Side-chain chemistry of a minibinder for a ricin B lectin domain

A shallow protein surface made of aromatic rings, small residues and exposed backbone poses a difficult chemical problem: a binder must cover its nonpolar patches while replacing the hydrogen bonds that its polar groups would otherwise make with water. The site studied here, on a ricin B lectin domain-containing protein from Actinomycetes, was of this kind, and the binder was a helical miniprotein of 75 residues. All structures and mutational effects came from computation, and none was measured in the laboratory.

Target sequence: MHPTAGGYDKMAAAWYTALRSVPGSLETTGGATGSALVGAASGRCLDVPGSNTTNGTQPIIWDCSGNANQQWTYTASKQLQALGKCLDAPTGAVAGAKAQIYSCSGQANQQWTLNADGTISSVSSGLCLDVYGAATANNTPVVLWTCTAAANQRWNR

Starting binder sequence: DEEEEVAEEIYNLVVIAIFRPELVEGVKEFVREAYRENPKIRIRFAEYVKRKTGGLSPERRKQVLKDIKEVLKGV

Predicted complex (target, then binder):
Amino acid sequence: MHPTAGGYDKMAAAWYTALRSVPGSLETTGGATGSALVGAASGRCLDVPGSNTTNGTQPIIWDCSGNANQQWTYTASKQLQALGKCLDAPTGAVAGAKAQIYSCSGQANQQWTLNADGTISSVSSGLCLDVYGAATANNTPVVLWTCTAAANQRWNR
Amino acid sequence: DEEEEVAEEIYNLVVIAIFRPELVEGVKEFVREAYRENPKIRIRFAEYVKRKTGGLSPERRKQVLKDIKEVLKGV
Repeated sequence: MHPTAGGYDKMAAAWYTALRSVPGSLETTGGATGSALVGAASGRCLDVPGSNTTNGTQPIIWDCSGNANQQWTYTASKQLQALGKCLDAPTGAVAGAKAQIYSCSGQANQQWTLNADGTISSVSSGLCLDVYGAATANNTPVVLWTCTAAANQRWNR
Repeated sequence: DEEEEVAEEIYNLVVIAIFRPELVEGVKEFVREAYRENPKIRIRFAEYVKRKTGGLSPERRKQVLKDIKEVLKGV
């Protein structure tokens, strides 16, 4: 819902609408080949924005679409894979670091534990996948943070 | 209420801009317009931020507040 009365509603609306448009859902094709990771707080899915497989791309949460950019396969090697890339905790990550996707290396910074409390923790850092600022909106970035098991760190599979 | 909804929209836009610096100027303009049209939004946004971050650890809350302040610098 937009604010009533005033010029900012008109001036902001077009770019605000464009900002909230999901590049990933518009650019994703193909069938479901993995599982969605659904944020407990938001009901939204872990998403590779715009299906952009460039190394370093930060995942977001977005309305669940069933498209390939929201399909994560958990491998026997503890990798979480989407679009041929691996979920990655950057080497030396500390709390606040961007989660990213990256070419799969088999290293510990691309290994994840799917914990019984719903958190997903990095094997190398011990940090959890965290929806920044406890925000729930489309396009909210996902980071690594100290595990608290709060709803913004819990994922339903 | 409409003021709460605007405060929430500001929060969501600011959070997105924290990791997308190309969006910062657009978000700042949105917030300036919101404050100009209804000055109560400034207070309501501050209250919304306090509620939204209140469940975070002190360290996490401090970082989020710092990031919000940086995005809205000069607003």

The binder's first two helices met a helical stretch of the target bearing Y8, W15, Y16 and L19. Its first, third and fourth helices lay around the target loop from Y132 to P141, with the fourth also reaching target D130 and W145. Each mutant was compared with the parent sequence, meaning the best design up to that point.

The mutations E2->Y, R20->M and R60->Y together produced a large increase in predicted affinity. In helix 4, R60 had formed a salt bridge with target D130 and rested against Y132 and W145. Y60 kept all three partners, with a hydrogen bond replacing the salt bridge, and added one to the backbone of target G133. A ring with a polar tip plausibly suited this mixture of aromatic and polar groups. Y2 only grazed target A5, and the loop residue M20 only grazed target R20. The individual contributions could not be separated, and this mutant became the parent sequence.

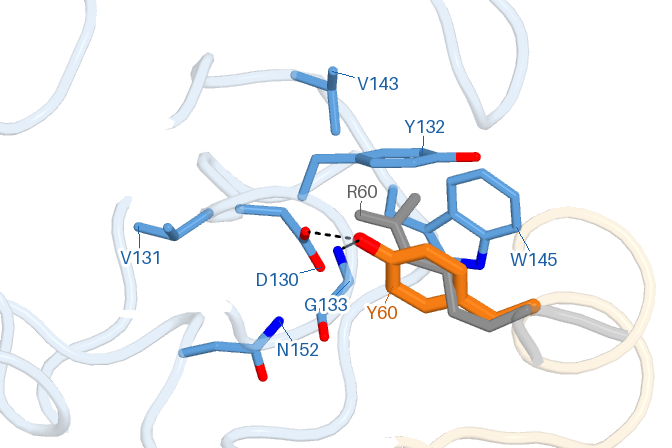
R60->Y near target D130, Y132, G133 and W145, with the old side chain in gray, the new one in orange and target residues in blue. Throughout, dashed lines are the polar contacts of just the one model drawn; the text goes by what most predictions agree on, which may be fewer bonds.

With L56->Q, Y60->W and Q63->E, the modelled interaction became much weaker. W60 still hydrogen-bonded to target D130 but lost the contact with Y132 and the bond to the G133 backbone. The loop residue at 56 traded nonpolar contact with target G133 for a hydrogen bond to N152, and E63 stayed against target W145. A larger aromatic ring, in this company, did not reproduce the contacts of tyrosine.

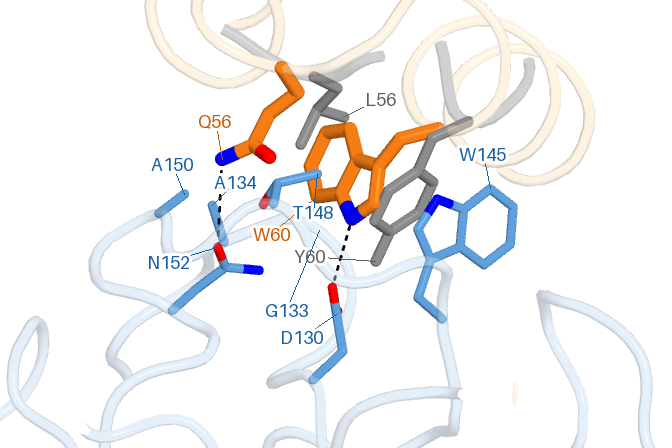
Y60->W and L56->Q near target D130, G133, W145 and N152.

Combining I16->L, L23->F and V64->T was predicted to be very harmful, and the binder could no longer be placed reliably. In the parent sequence, I16 had touched target N139, L23 had nestled among target W15, Y16 and L19, and V64 had met target Y132. Altered shape or lost hydrophobicity may have mattered, but there were no dependable new contacts to examine.

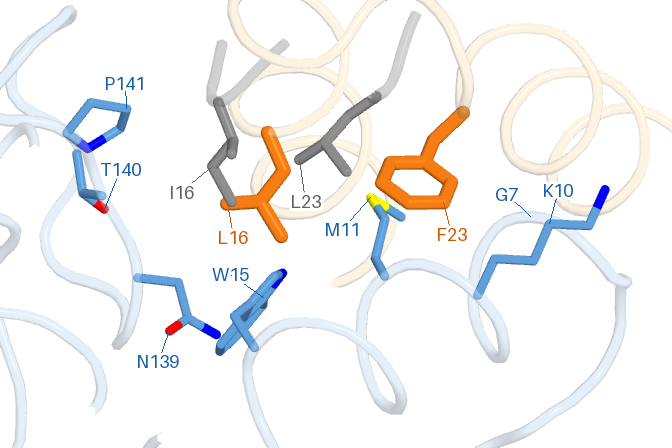
I16->L and L23->F near target M11, W15, N139 and P141.

The mutant carrying I16->H and V27->M was predicted to bind far more weakly. H16 kept the contact with target N139, reached Y16 and hydrogen-bonded to the backbone of N138. M27 lost the faint touch of valine on target Y16, and binder Y60 slipped off target G133. Burying a polar imidazole may have cost more than its new bond repaid.

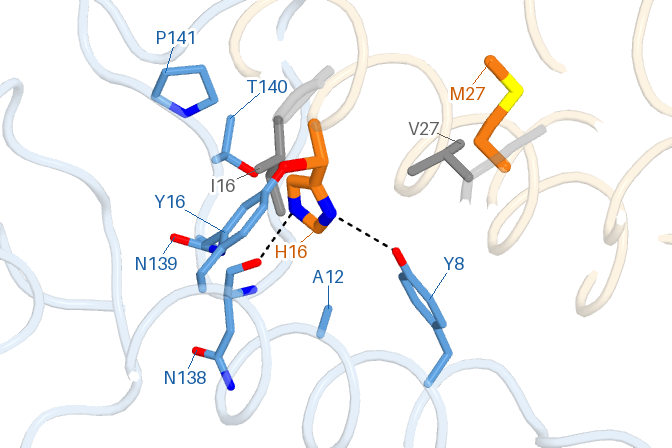
I16->H and V27->M near target Y16, N138 and N139.

Predicted affinity decreased with E5->Y, L13->M and I16->N, all in helix 1. L13 had lain against target A12 and Y16, whereas the more flexible M13 only brushed Y16, and the binder shifted. N16 remained beside target N139, and position 5 had no lasting partner before or after. Looser nonpolar contact was a plausible cause.

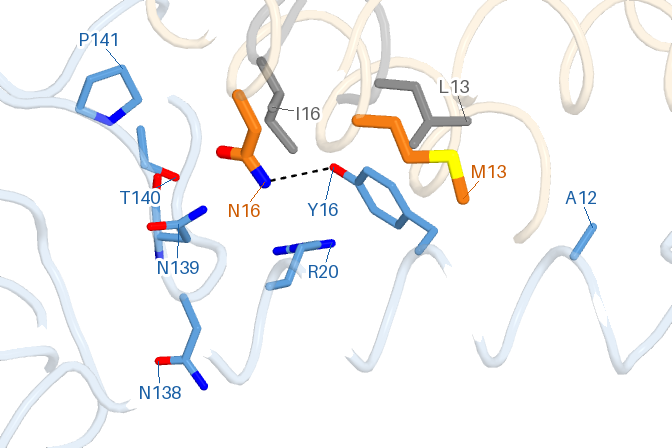
I16->N and L13->M near target A12, Y16 and N139.

I18->T, E59->Q and Y60->N were predicted to destabilize the complex severely. The short N60 retained only target W145, giving up Y132 and the hydrogen bonds to D130 and G133, and binder L56 also left G133. T18 still met target Y132, while position 59 stayed peripheral. Asparagine seemed too small to span the site that tyrosine had filled.

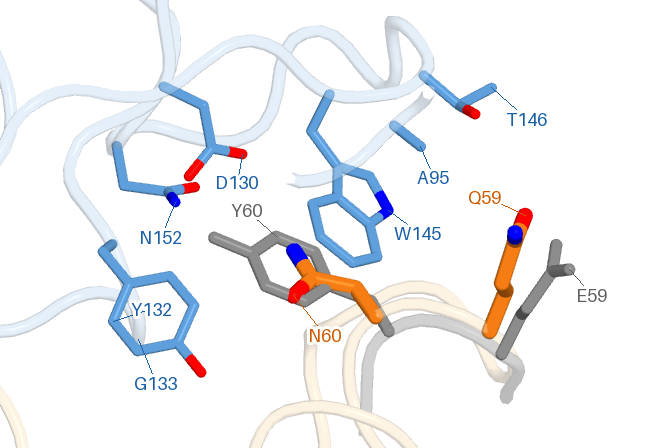
Y60->N and E59->Q near target D130, Y132, W145 and T146.

Introducing Y11->L and E33->M weakened the modelled interaction. Y11 had hydrogen-bonded to the backbone of target G133 and leaned on A135, and E33 had lain against target Y8; neither replacement held a steady contact. The binder moved, and its K52 lost a hydrogen bond to the target A134 backbone. Leucine, lacking the reach and hydroxyl of tyrosine, probably left this loop less well held.

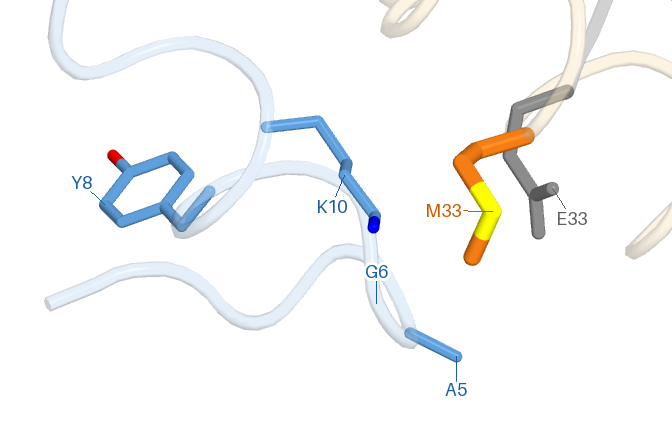
E33->M near target G6, Y8 and K10.

For N12->Y with G26->A, predicted affinity fell sharply. Y12 met target A137 just as asparagine had, and A26 made only glancing contact with target M11. Elsewhere, binder V15 lost target A135 and binder K52 lost its bond to A134, so the added bulk may have disturbed the fit along the loop.

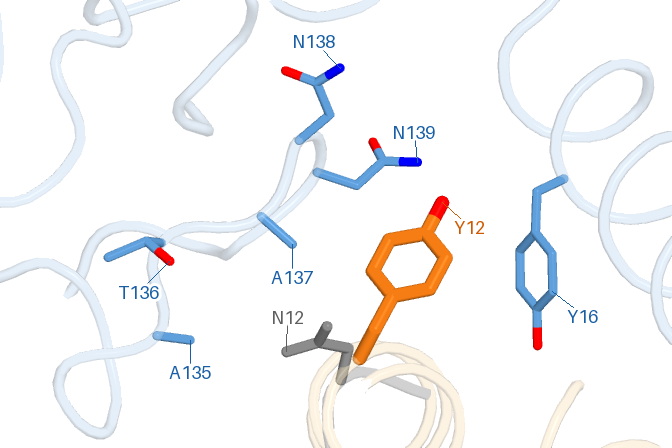
N12->Y near target A135, A137 and N139.

The reversions Y2->E and Y60->R were predicted to be very harmful, leaving no trustworthy binding arrangement. This mutant differed from the starting design only by M20, so methionine alone was insufficient for the earlier gain. One or both tyrosines were implicated, and the extensive contacts of Y60 made it the likelier contributor.

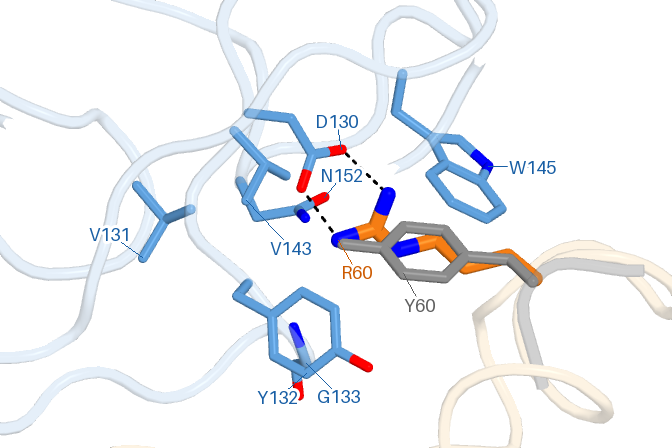
Y60->R near target D130, Y132, G133 and W145.

A much weaker modelled interaction followed M20->F, K52->R and Q63->D. R52, in helix 3, preserved the bond to the target A134 backbone, D63 remained against target W145, and F20 found no lasting partner. However, the binder shifted, pulling its V15 from target Y132 and its Y60 from G133. The local contacts did not explain the movement.

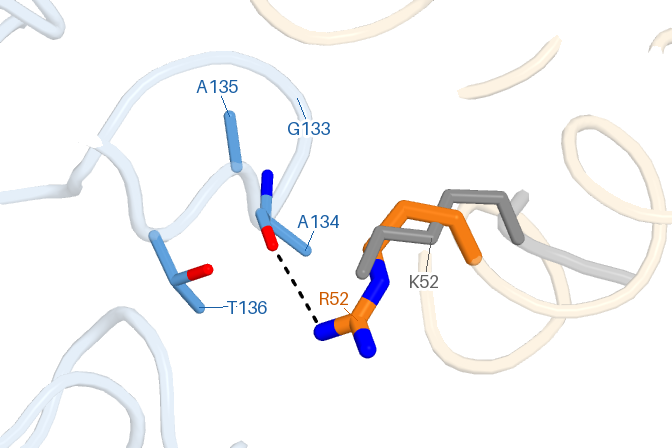
K52->R near target G133, A134 and A135.

V15->Y, F19->W and F30->M greatly reduced predicted affinity, and no convincing complex emerged. V15 had touched target Y132 and A135, F19 had fitted among target K98, Y132, P141 and V143, and F30 had met target Y8. Enlarging two neighboring side chains may have overcrowded the surface around Y132.

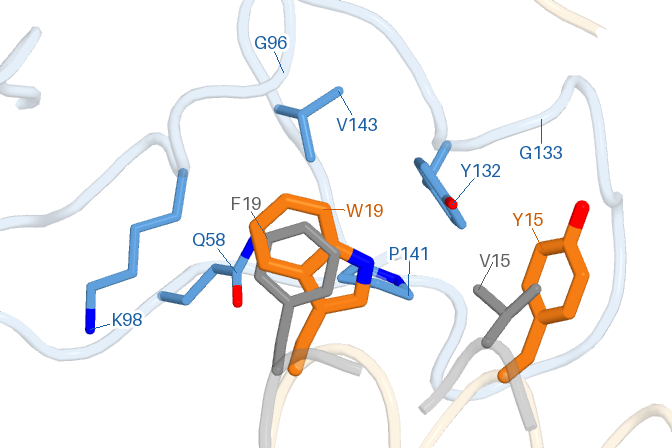
F19->W and V15->Y near target K98, Y132, P141 and V143.

The pair K52->I and Y60->I was predicted to destabilize the complex strongly. The isoleucines touched target A134 and W145, respectively, but could not form the hydrogen bonds to A134, D130 and G133, and the binder changed position. Hydrophobicity alone appeared inadequate beside these polar groups.

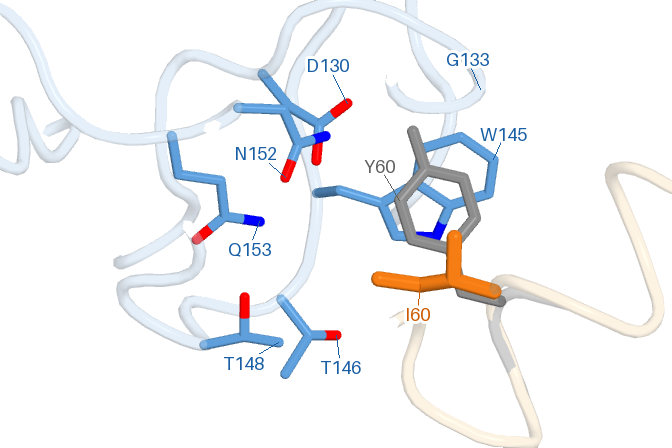
Y60->I near target D130, G133 and W145.

With I16->R and Y60->Q, the binder was predicted to bind much more weakly. R16 stayed against target N139. Q60 kept the bond to target D130 and the contact with W145, but lost Y132 and G133 as the binder shifted. The D130 bond therefore seemed insufficient without the other contacts of tyrosine.

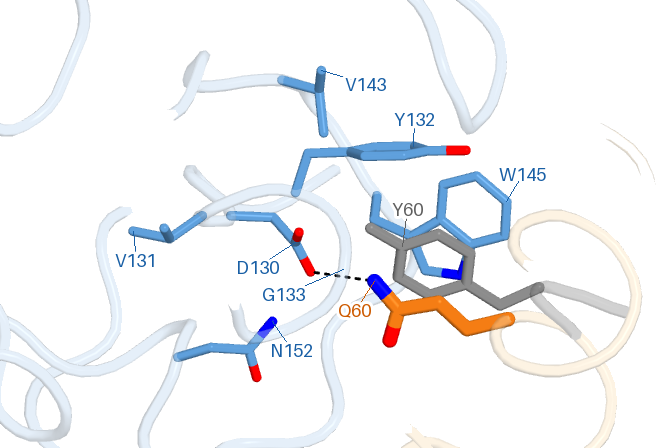
Y60->Q near target D130, Y132, G133 and W145.

Pairing I16->R with K52->Y also caused a large decrease in predicted affinity. R16 added a hydrogen bond to the backbone of target L19, Y52 kept the A134 bond and reached target A135, and binder E9 gained a salt bridge with target R20. Yet binder Y11 and V15 both lost A135, suggesting that the new contacts came at the expense of better ones.

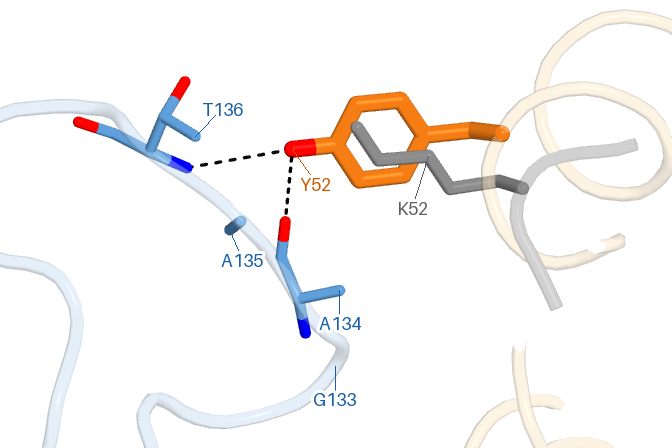
K52->Y near target G133, A134 and A135.

L56->F and K62->E strengthened the modelled interaction. L56 had covered only target G133, whereas F56 extended over A134 too, and a flat ring plausibly suited these small residues and their exposed backbone. Binder Y11 gained contact with G133 as Y60 relinquished its close packing there, while binder Y2 and F19 reached target T4 and Q58, respectively. Position 62 had no steady target contact in either form, although an indirect effect of the charge reversal remained possible. Both mutations entered the parent sequence.

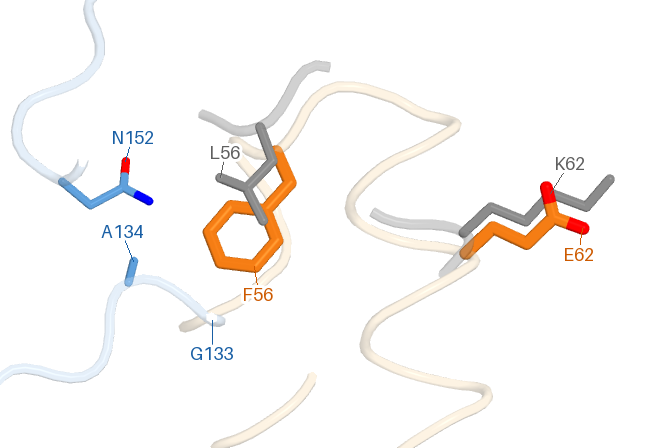
L56->F and K62->E near target G133, A134 and N152.

E59->K, Q63->I and V64->I, all in helix 4, were predicted to be very harmful. K59 still skimmed target W145, I63 lay against it, and I64 added target G133 to the existing Y132 contact. Meanwhile, binder Y60 lost a hydrogen bond to target N152, and binder V15 and A34 left target P141 and Y8. Branched bulk at 63 and 64 may have altered how the binder sat.

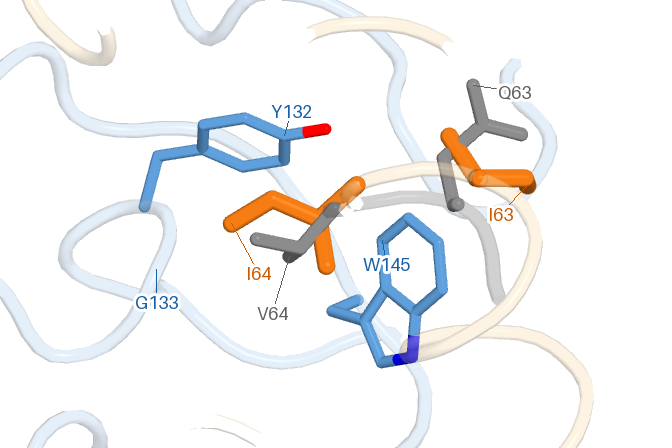
V64->I and Q63->I near target Y132, G133 and W145.

Predicted affinity dropped steeply with V6->Y, F56->S and V64->Y, and the binder's placement became uncertain. Serine removed the ring that had covered target G133 and A134, while tyrosines replaced compact valines against target Y8 and Y132. Either lost coverage or crowding could have been responsible.

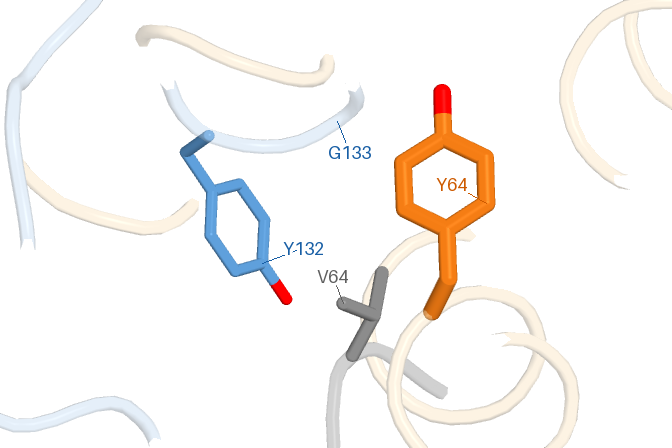
V64->Y near target Y132 and G133.

The best design carried E2->Y, R20->M, L56->F, R60->Y and K62->E. Its interface was modelled with confidence, and it was predicted to bind far more tightly than the starting design.

Final binder sequence: DYEEEVAEEIYNLVVIAIFMPELVEGVKEFVREAYRENPKIRIRFAEYVKRKTGGFSPEYREQVLKDIKEVLKGV

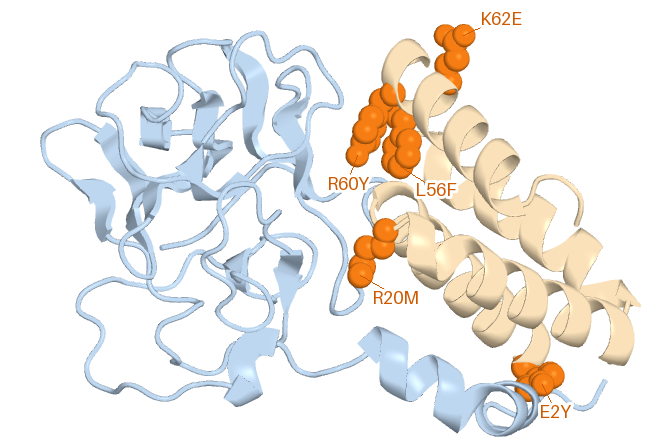
The final complex, with the target in pale blue, the binder in pale orange and side chains that differ from the start as orange spheres.

Because mutations were always made in groups, the preferences of single positions remained inferences. The predictions favored a binder that enclosed the target segment from D130 to A135. Tyrosine at binder position 60 combined ring contacts to target Y132 and W145 with hydrogen bonds to D130, N152 and the G133 backbone. Phenylalanine at 56 covered target G133 and A134, while binder Y11 and K52 hydrogen-bonded to their backbones. Around target Y132, the favored residues were the nonpolar V15, I18, F19 and V64, with binder D67 supplying a hydrogen bond. Aliphatic side chains at binder positions 13, 23 and 27 met the target's helical patch, I16 met target N139, and Y2 lay along the target's N-terminal residues.

The predictions disfavored mutants that replaced Y60 or I16, removed the ring at 11 or 56, or enlarged positions 12, 15, 19 or 64. An extra hydrogen bond or salt bridge was no guarantee of higher predicted affinity, particularly when the fit around the target loop was disturbed.